# Editing a nanobody against a DUF1150 domain-containing protein

The target is a DUF1150 domain-containing protein from Pseudomonadota.

Target sequence: MLNDENTPRFDAEPIVYIRHLGADEVQDLVPANALEGIGRPEDLFIVSSADGQQLAIVEGRDAAFAAARLHDLTPVSVH

Starting nanobody, numbered sequentially rather than by an antibody scheme: EVQLVESGGGLVQPGGSLRLSCAASGFTSSIFAMAWFRQAPGKEREFVAESRRGGRTDYGASVVGRFTMSRDDSKNTVYLQMNSLRAEDTAVYYCAARLSIIPIDEYDYWGQGTLVTVSS

This is the structural model for those sequences.
């Protein structure tokens, strides 16, 4: 076990940010064919990487956190 | 957590029919879509069908017209009715569940698979 990758491994899992989508954002970010089947469009959350890439949109906060953890990501709520 | 359990696999002759089931348990209210995939020996896993909330169902080109996917929300179960089976339908069939609305190509939960063998 050396520092052979020239950097220490301090990251456990990559951090992702989970935040609520406002009504205007839902219209802009969710394609119309994906809105079919959404029960609570006011309850949509976006999962974003630390560098700002949009990774997923999920209905329900608990589901968004679960999805992140299933992919070995560390979810953090943001406003 | 969500657990997915497939059933209904078995041996069937060409031209026959078989119905697969996938029962979901646990945190199932968060599932947006359920899907079937299959993997034959030596081949990459292949998309078969997906059913999402709101009723939209999509099929892979190799099975369209022969397979029908349906769901029973009261049992948190999806079905795959496979008709006009061919030898090339021989595979392990996997159930999968997706929590996300987008992206549509990443699944969060997978069953352990059920083997379908189509042989004369």
């Amino acid at each position: 076990m050396l520092n052979d990758e020239n950097t220490p491994r301090f990251d456990a899992e990559p951090i992702v940010y989970i935040r609520h989508l406002g009504a205007d954002e839902v219209q802009d970010l969710v394609p119309a064919n994906a809105l079919e089947g959404i029960g609570r469009p006011e309850d949509l959350f976006i999962v974003s990487s630390a560098d700002g890439q949009q990774l997923a949109i999920v209905e329900g906060r608990d589901a968004a956190f679960a999805a992140a953890r299933l992919h070995d990501l560390t979810p953090v709520s943001v406003h | 957590e969500v657990q997915l359990v497939e059933s209904g696999g078995g041996l069937v002759q060409p031209g026959g029919s078989l119905r697969l089931s996938c029962a979901a348990s646990g945190f199932t209210s968060s599932i947006f879509a359920m899907a079937w995939f299959r993997q034959a020996p030596g081949k990459e896993r292949e998309f078969v069908a997906e059913s999402r909330r709101g009723g939209r169902t999509d099929y892979g080109a190799s099975v369209v017209g022969r397979f029908t996917m349906s769901r029973d929300d009261s049992k948190n179960t999806v079905y795959l009715q496979m008709n006009s089976l061919r030898a090339e339908d021989t595979a392990v069939y996997y159930c999968a569940a997706r929590l996300s609305i987008i992206p549509i190509d990443e699944y969060d939960y997978w069953g352990q698979g059920t083997l379908v063998t189509v042989s004369s």

All structures and outcomes here are computed predictions, and none is measured in an assay.

## Variant 1: G54E

Binder Gly54, in CDR2, only grazes target Gly37. Adding G54E to the binder should make binding weaker than in the starting design.

The variant cannot be placed reliably on the target, so there are no new contacts to read. One possibility is that this position has little room for a side chain. Gly54 stays.

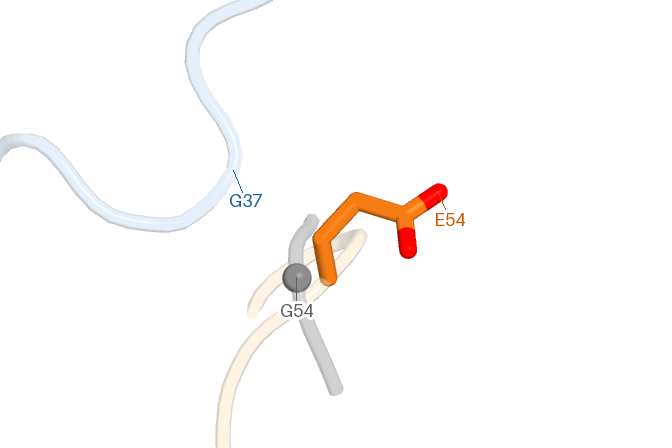
G54E near target Gly37, with the old residue in gray, the new side chain in orange and the target in blue. These views use one predicted model apiece and draw its polar contacts as dashes; the text goes by what most predictions agree on, which may be fewer bonds.

## Variant 2: I104F

Binder Ile104, in CDR3, makes no consistent contact with the target. The I104F variant is predicted to perform better than the best design so far, which is still the starting sequence.

Phe104 packs against target Val47, Leu55 and Ala56 in the strands and Ala67 and His71 in a helix. Binder Ile101 also gains target Leu44, while binder Phe27, Leu99 and Pro103 lose their packing with target Asp62, Ala66 and Ala56, respectively. The ring probably fills a largely hydrophobic pocket that isoleucine cannot span. I104F is carried forward.

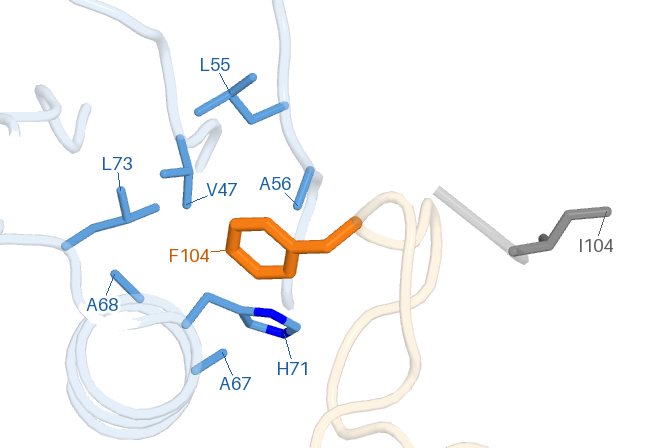
I104F, with the old binder laid onto the new pose, among target Val47, Leu55, Ala56, Ala67, Ala68, His71 and Leu73.

## Variant 3: S30M

Binder Ser30, in CDR1, lightly brushes target Ala63. After S30M, modelled binding remains comparable to that of the best design so far.

Met30 rests more fully against Ala63, but this small helix contact seems to add little. Ser30 stays.

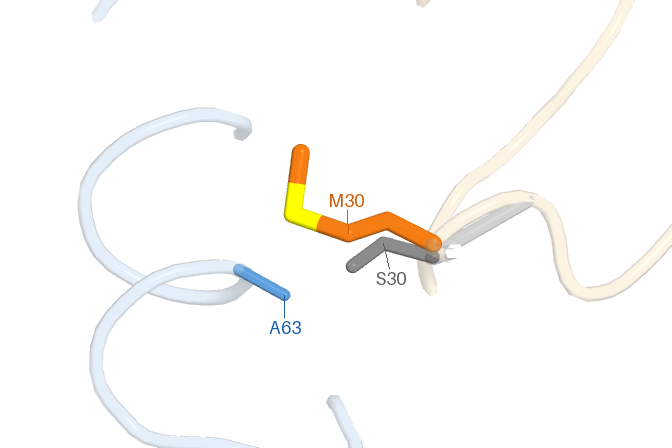
S30M beside target Ala63.

## Variant 4: S100K

Binder Ser100, in CDR3, skims the target strand at Ala56, Ile57 and Val58. S100K versus the best design so far: predicted to be far worse.

Lys100 packs against target Ala56 and Val58, and binder Ser29 and Pro103 gain contacts too. However, binder Phe104 loses target Val47 and Leu55, and binder Ile101 loses target Leu44. The long, charged side chain may unseat these more valuable neighbors. The edit is dropped.

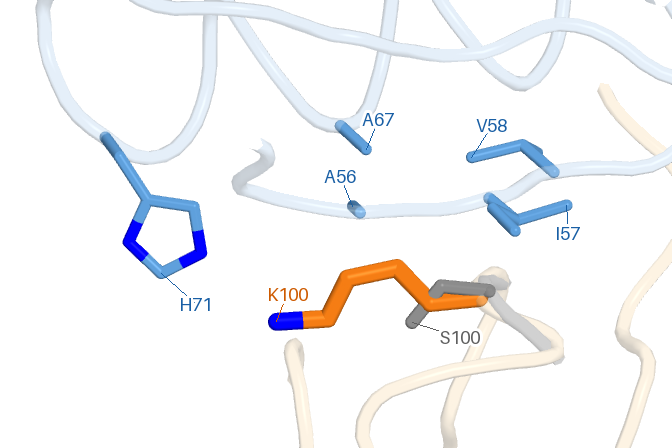
S100K with target Ala56, Ile57, Val58, Ala67 and His71.

## Variant 5: F32L

Binder Phe32, in CDR1, lies against Gly37 in a target loop. In the F32L variant, the computed interaction is weakened relative to the best design so far.

Leu32 only just reaches target Glu36 and Ile38. Binder Arg52 gains packing with target Ala34 and hydrogen bonds to the Ala34 and Glu36 backbone, but these apparently cannot replace a flat ring against the loop. Leucine is not kept.

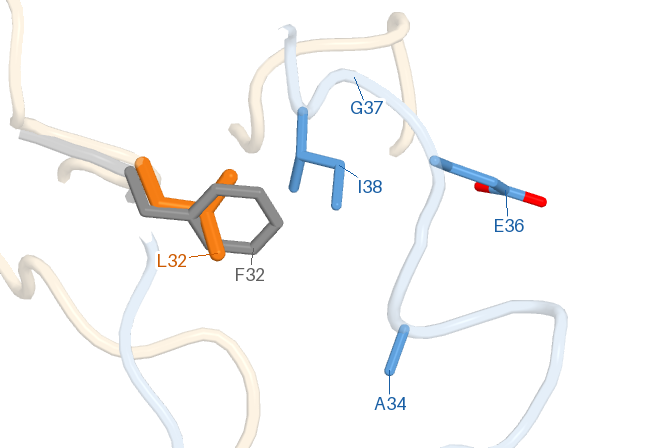
F32L with target Ala34, Glu36, Gly37 and Ile38.

## Variant 6: F32R

Arginine now replaces the binder Phe32 ring that covers target Gly37. Judged against the best design so far, the F32R variant's predicted hold on the target is looser.

Arg32 hydrogen-bonds to the target Gly37 backbone, packs against Ile38 and forms a salt bridge with Glu59. Binder Arg53 loses its own bridge to Glu59, so the edit likely trades one ion pair for another while giving up the aromatic ring. It is set aside.

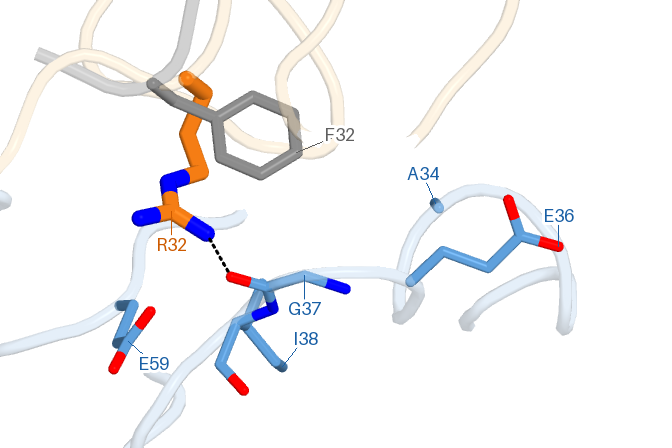
F32R with target Ala34, Glu36, Gly37, Ile38 and Glu59.

## Variant 7: S30G

This edit removes the side chain of binder Ser30, which sits in marginal contact with target Ala63. Adding S30G should leave binding about the same as in the best design so far.

Gly30 has no persistent contact, suggesting that the serine contributes little. The edit is not adopted.

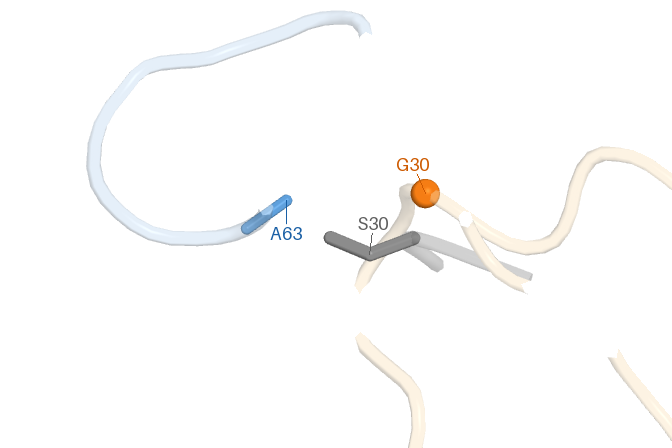
S30G near target Ala63.

## Variant 8: Y107S

Binder Tyr107, in CDR3, makes only glancing contact with target His71. Against the target, the Y107S variant is expected to perform far worse than the best design so far.

Ser107 still grazes His71, while binder Phe104 gains target Ala68 and Leu73 and binder Ser29 gains target Ala63. These contacts do not explain the loss. The tyrosine may support the shape of CDR3 itself, and it stays.

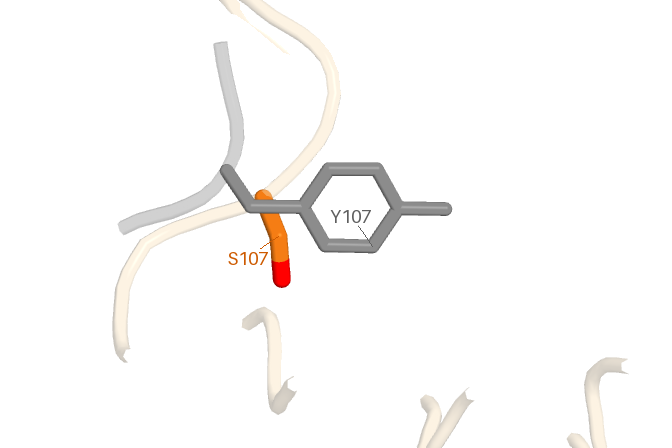
Y107S, with no target residue close enough to be drawn.

## Variant 9: F32Y

This edit adds a hydroxyl to binder Phe32, whose ring rests on target Gly37. After F32Y, predicted binding improves over the best design so far.

Tyr32 hydrogen-bonds to the backbone of target Ala34 and packs against Ile38. Leucine lacks the ring, and arginine offers a hydrogen bond without it, so this site appears to favor an aromatic side chain with a neutral polar tip. F32Y is carried forward with I104F.

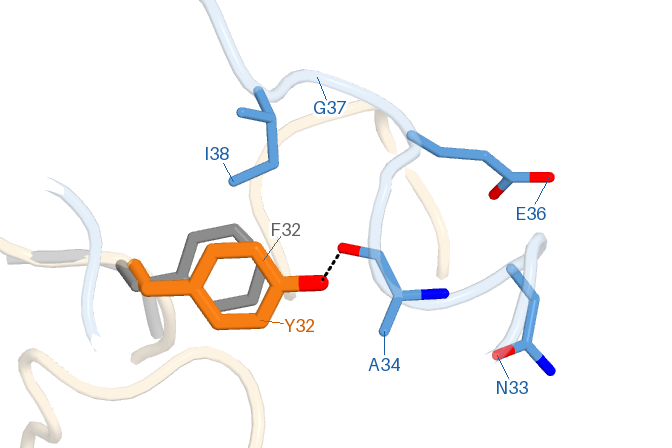
F32Y with target Asn33, Ala34, Glu36, Gly37 and Ile38.

## Variant 10: F104R

Binder Phe104 sits among target Val47, Leu55, Ala56, Ala67 and His71. F104R versus the best design so far: computed to be much worse.

Arg104 holds none of these contacts steadily. Burying a charge among mostly nonpolar residues is costly, which probably keeps arginine out of the pocket. Phe104 stays.

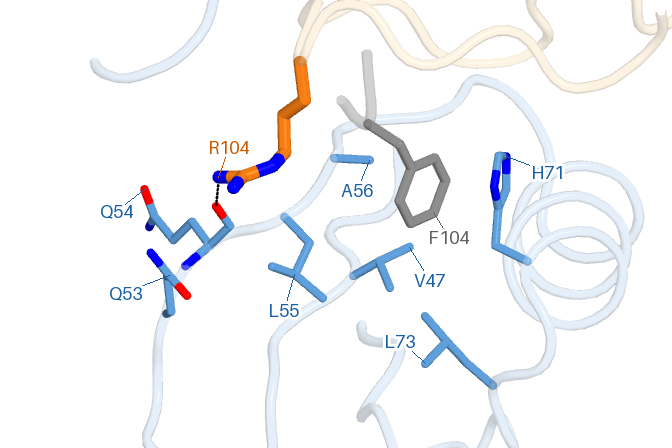
F104R with target Val47, Gln53, Gln54, Leu55, Ala56, His71 and Leu73.

## Variant 11: G54F

Binder Gly54 now lies just within reach of target Glu36 and Gly37. In the G54F variant, the modelled interaction is greatly weakened compared with the best design so far.

As with glutamate, no dependable bound arrangement emerges. Losses with both a charged and an aromatic residue suggest a need for glycine's small size or backbone freedom. Gly54 is retained.

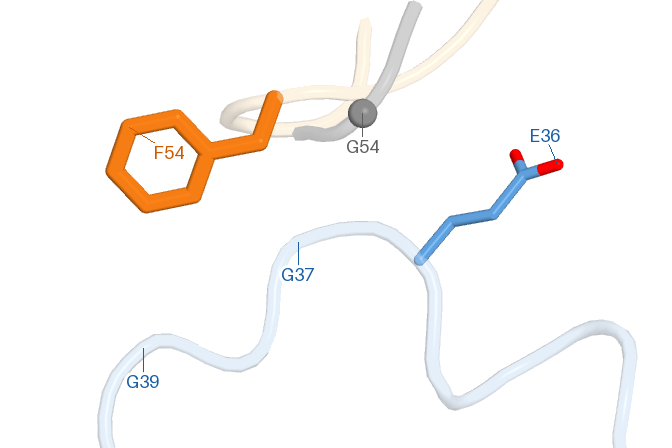
G54F near target Glu36, Gly37 and Gly39.

## Variant 12: D108T

Binder Asp108, in CDR3, packs against Leu70 and hydrogen-bonds to His71 on the target helix. Judged against the best design so far, the D108T variant's expected hold is far looser.

Its placement is too uncertain to assign contacts. Neutral, branched threonine may be unable to reproduce the carboxylate's bond to His71. The edit is dropped.

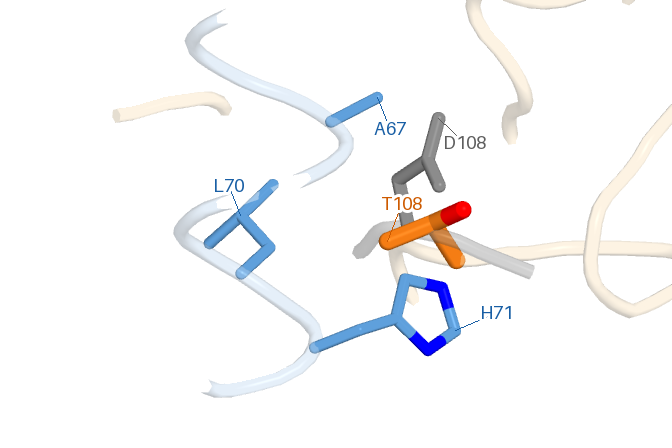
D108T with target Ala67, Leu70 and His71.

## Variant 13: I102Y

Binder Ile102, in CDR3, packs against target Pro31 and Ile57 and shares a backbone-to-backbone hydrogen bond with Ile57. Adding I102Y should make binding much weaker than in the best design so far.

Tyr102 keeps Pro31 and the backbone bond, but both it and binder Ile101 lose their packing with Ile57. Binder Phe104 also loses target Val47 and Ala67. Despite new contacts at binder Ile101 and Pro103, the larger ring probably disturbs the seating of CDR3. Ile102 stays.

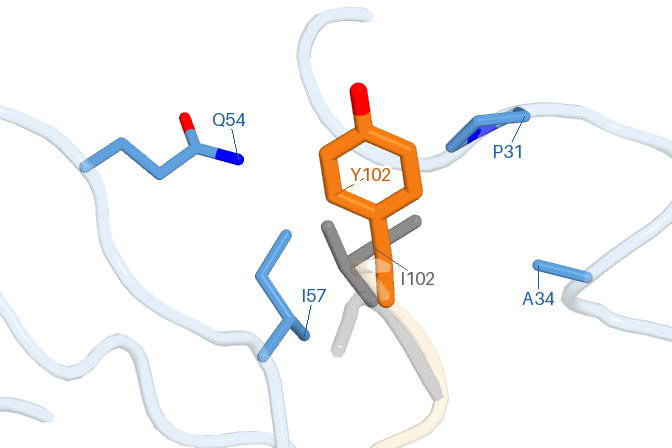
I102Y with target Pro31, Ala34, Gln54 and Ile57.

## Variant 14: E106Q

Binder Glu106, in CDR3, only brushes target His71. Against the target, the E106Q variant is predicted to perform on par with the best design so far.

Gln106 makes the same faint contact, so the negative charge seems dispensable here. Glu106 is kept.

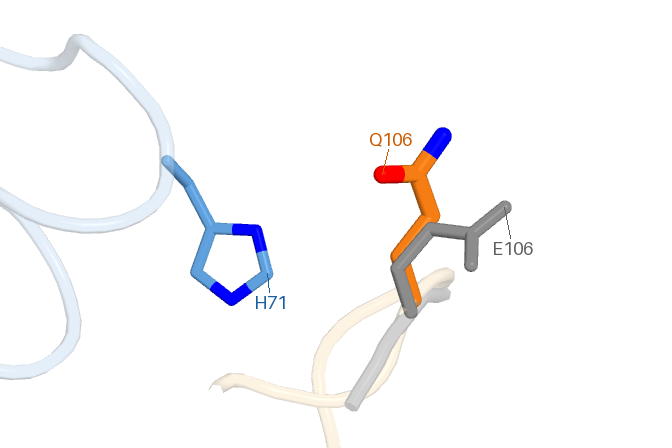
E106Q near target His71.

## Variant 15: D108E

This edit lengthens binder Asp108, the partner of target Leu70 and His71, by one methylene. After D108E, computed binding remains comparable to that of the best design so far.

Glu108 keeps the hydrogen bond and packs against target Ala67, Leu70 and His71, while the backbone of binder Glu106 also bonds to His71. Taken with the threonine result, this suggests that the carboxylate matters more than the extra packing. Asp108 stays.

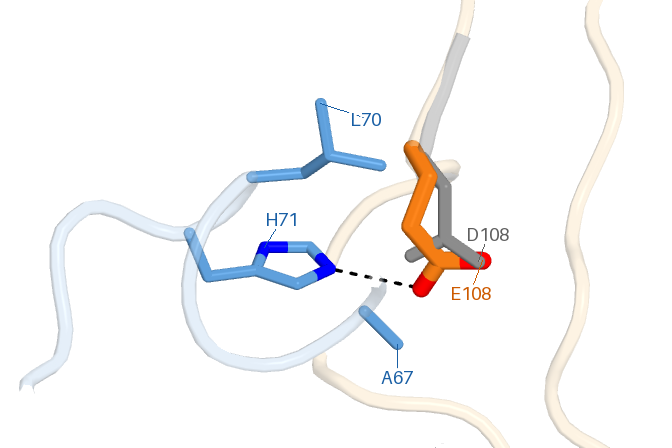
D108E with target Ala67, Leu70 and His71.

## Variant 16: Y109M

Binder Tyr109, at the end of CDR3, leans on target Leu70. In the Y109M variant, the predicted interaction is strengthened relative to the best design so far.

Met109 itself scarcely reaches Leu70, but binder Ser29 now packs against target Ala63, and binder Leu99 against target Ala66. The benefit may be indirect, with a slimmer, more flexible side chain letting the binder settle against the helix. Y109M joins F32Y/I104F.

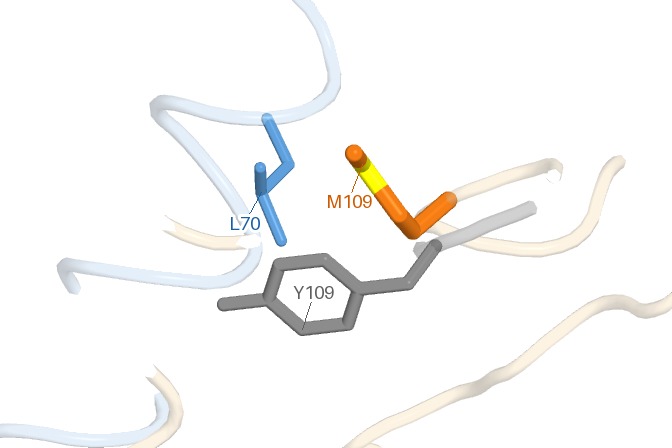
Y109M beside target Leu70.

## Variant 17: S30M on F32Y/I104F/Y109M

In this background, binder Ser30 has no lasting contact with the target. S30M versus the best design so far: predicted to be about equivalent.

Met30 packs against target Asp62 and Ala63, and binder Leu99 gains target Ala63 and Leu70, while binder Ser29 loses Ala63. As with the earlier methionine and glycine, side-chain size here seems to matter little. Ser30 stays.

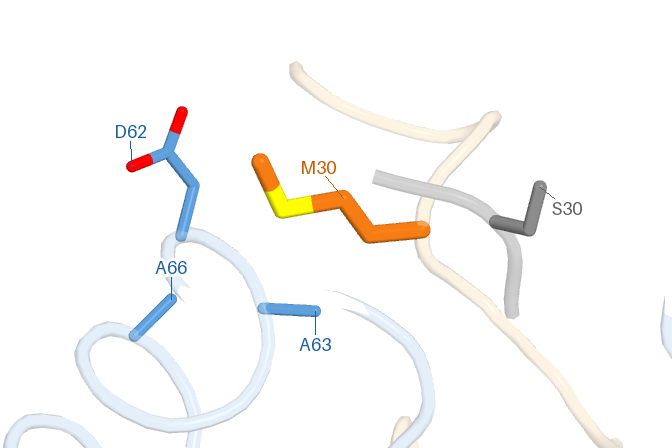
S30M with target Asp62, Ala63 and Ala66.

## Variant 18: D105A

Binder Asp105, in CDR3, does not consistently touch the target. Judged against the best design so far, the D105A variant's modelled hold is much looser.

Ala105 grazes target His71, and binder Phe104 gains target Ala68 and Leu73, none of which accounts for the drop. Aspartate may help set the loop's conformation. The edit is discarded.

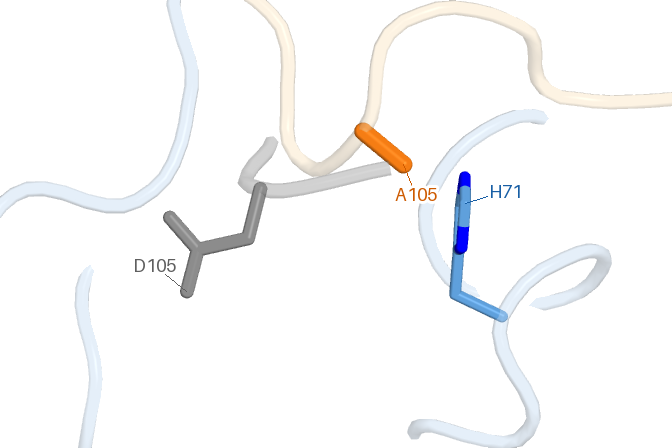
D105A near target His71.

## Final design and what the target favors

The best design overall is F32Y/I104F/Y109M. It is predicted to bind far better than the starting nanobody, and its interface is modelled with confidence.

Final sequence: EVQLVESGGGLVQPGGSLRLSCAASGFTSSIYAMAWFRQAPGKEREFVAESRRGGRTDYGASVVGRFTMSRDDSKNTVYLQMNSLRAEDTAVYYCAARLSIIPFDEYDMWGQGTLVTVSS

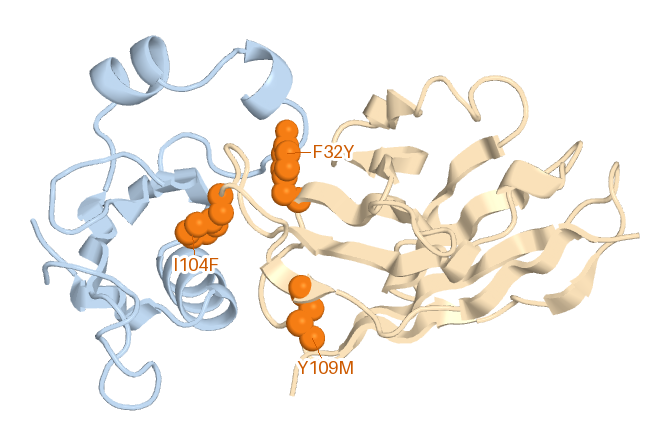
The whole final complex, with the target pale blue, the binder pale orange and the F32Y/I104F/Y109M side chains as orange spheres.

The predictions favor a hydrophobic CDR3 seated along the target's strand. Binder Ile101 and Ile102 pair with the backbone of target Ile57 and pack around it with aliphatic side chains. Binder position 104 does best with a nonpolar aromatic ring between the strands and the helix.

Along that helix, they favor binder Leu99 against target Ala66 and Ala67, an aspartate or glutamate at binder position 108 for target His71, and methionine over tyrosine at binder position 109. On the loop side, binder Tyr32 supplies a ring and a hydrogen bond, while binder Arg53 pairs with target Glu59.

On the binder, the predictions disfavor large side chains at 54, lysine at 100, tyrosine at 102, arginine at 104, threonine at 108 and loss of the ring at 32. Positions 30 and 106 tolerate the edits tried without gaining from them. Sparse contact does not make a position free to change, however: Gly54, Ser100, Asp105 and Tyr107 hardly meet the target, yet the predictions favor keeping each of them.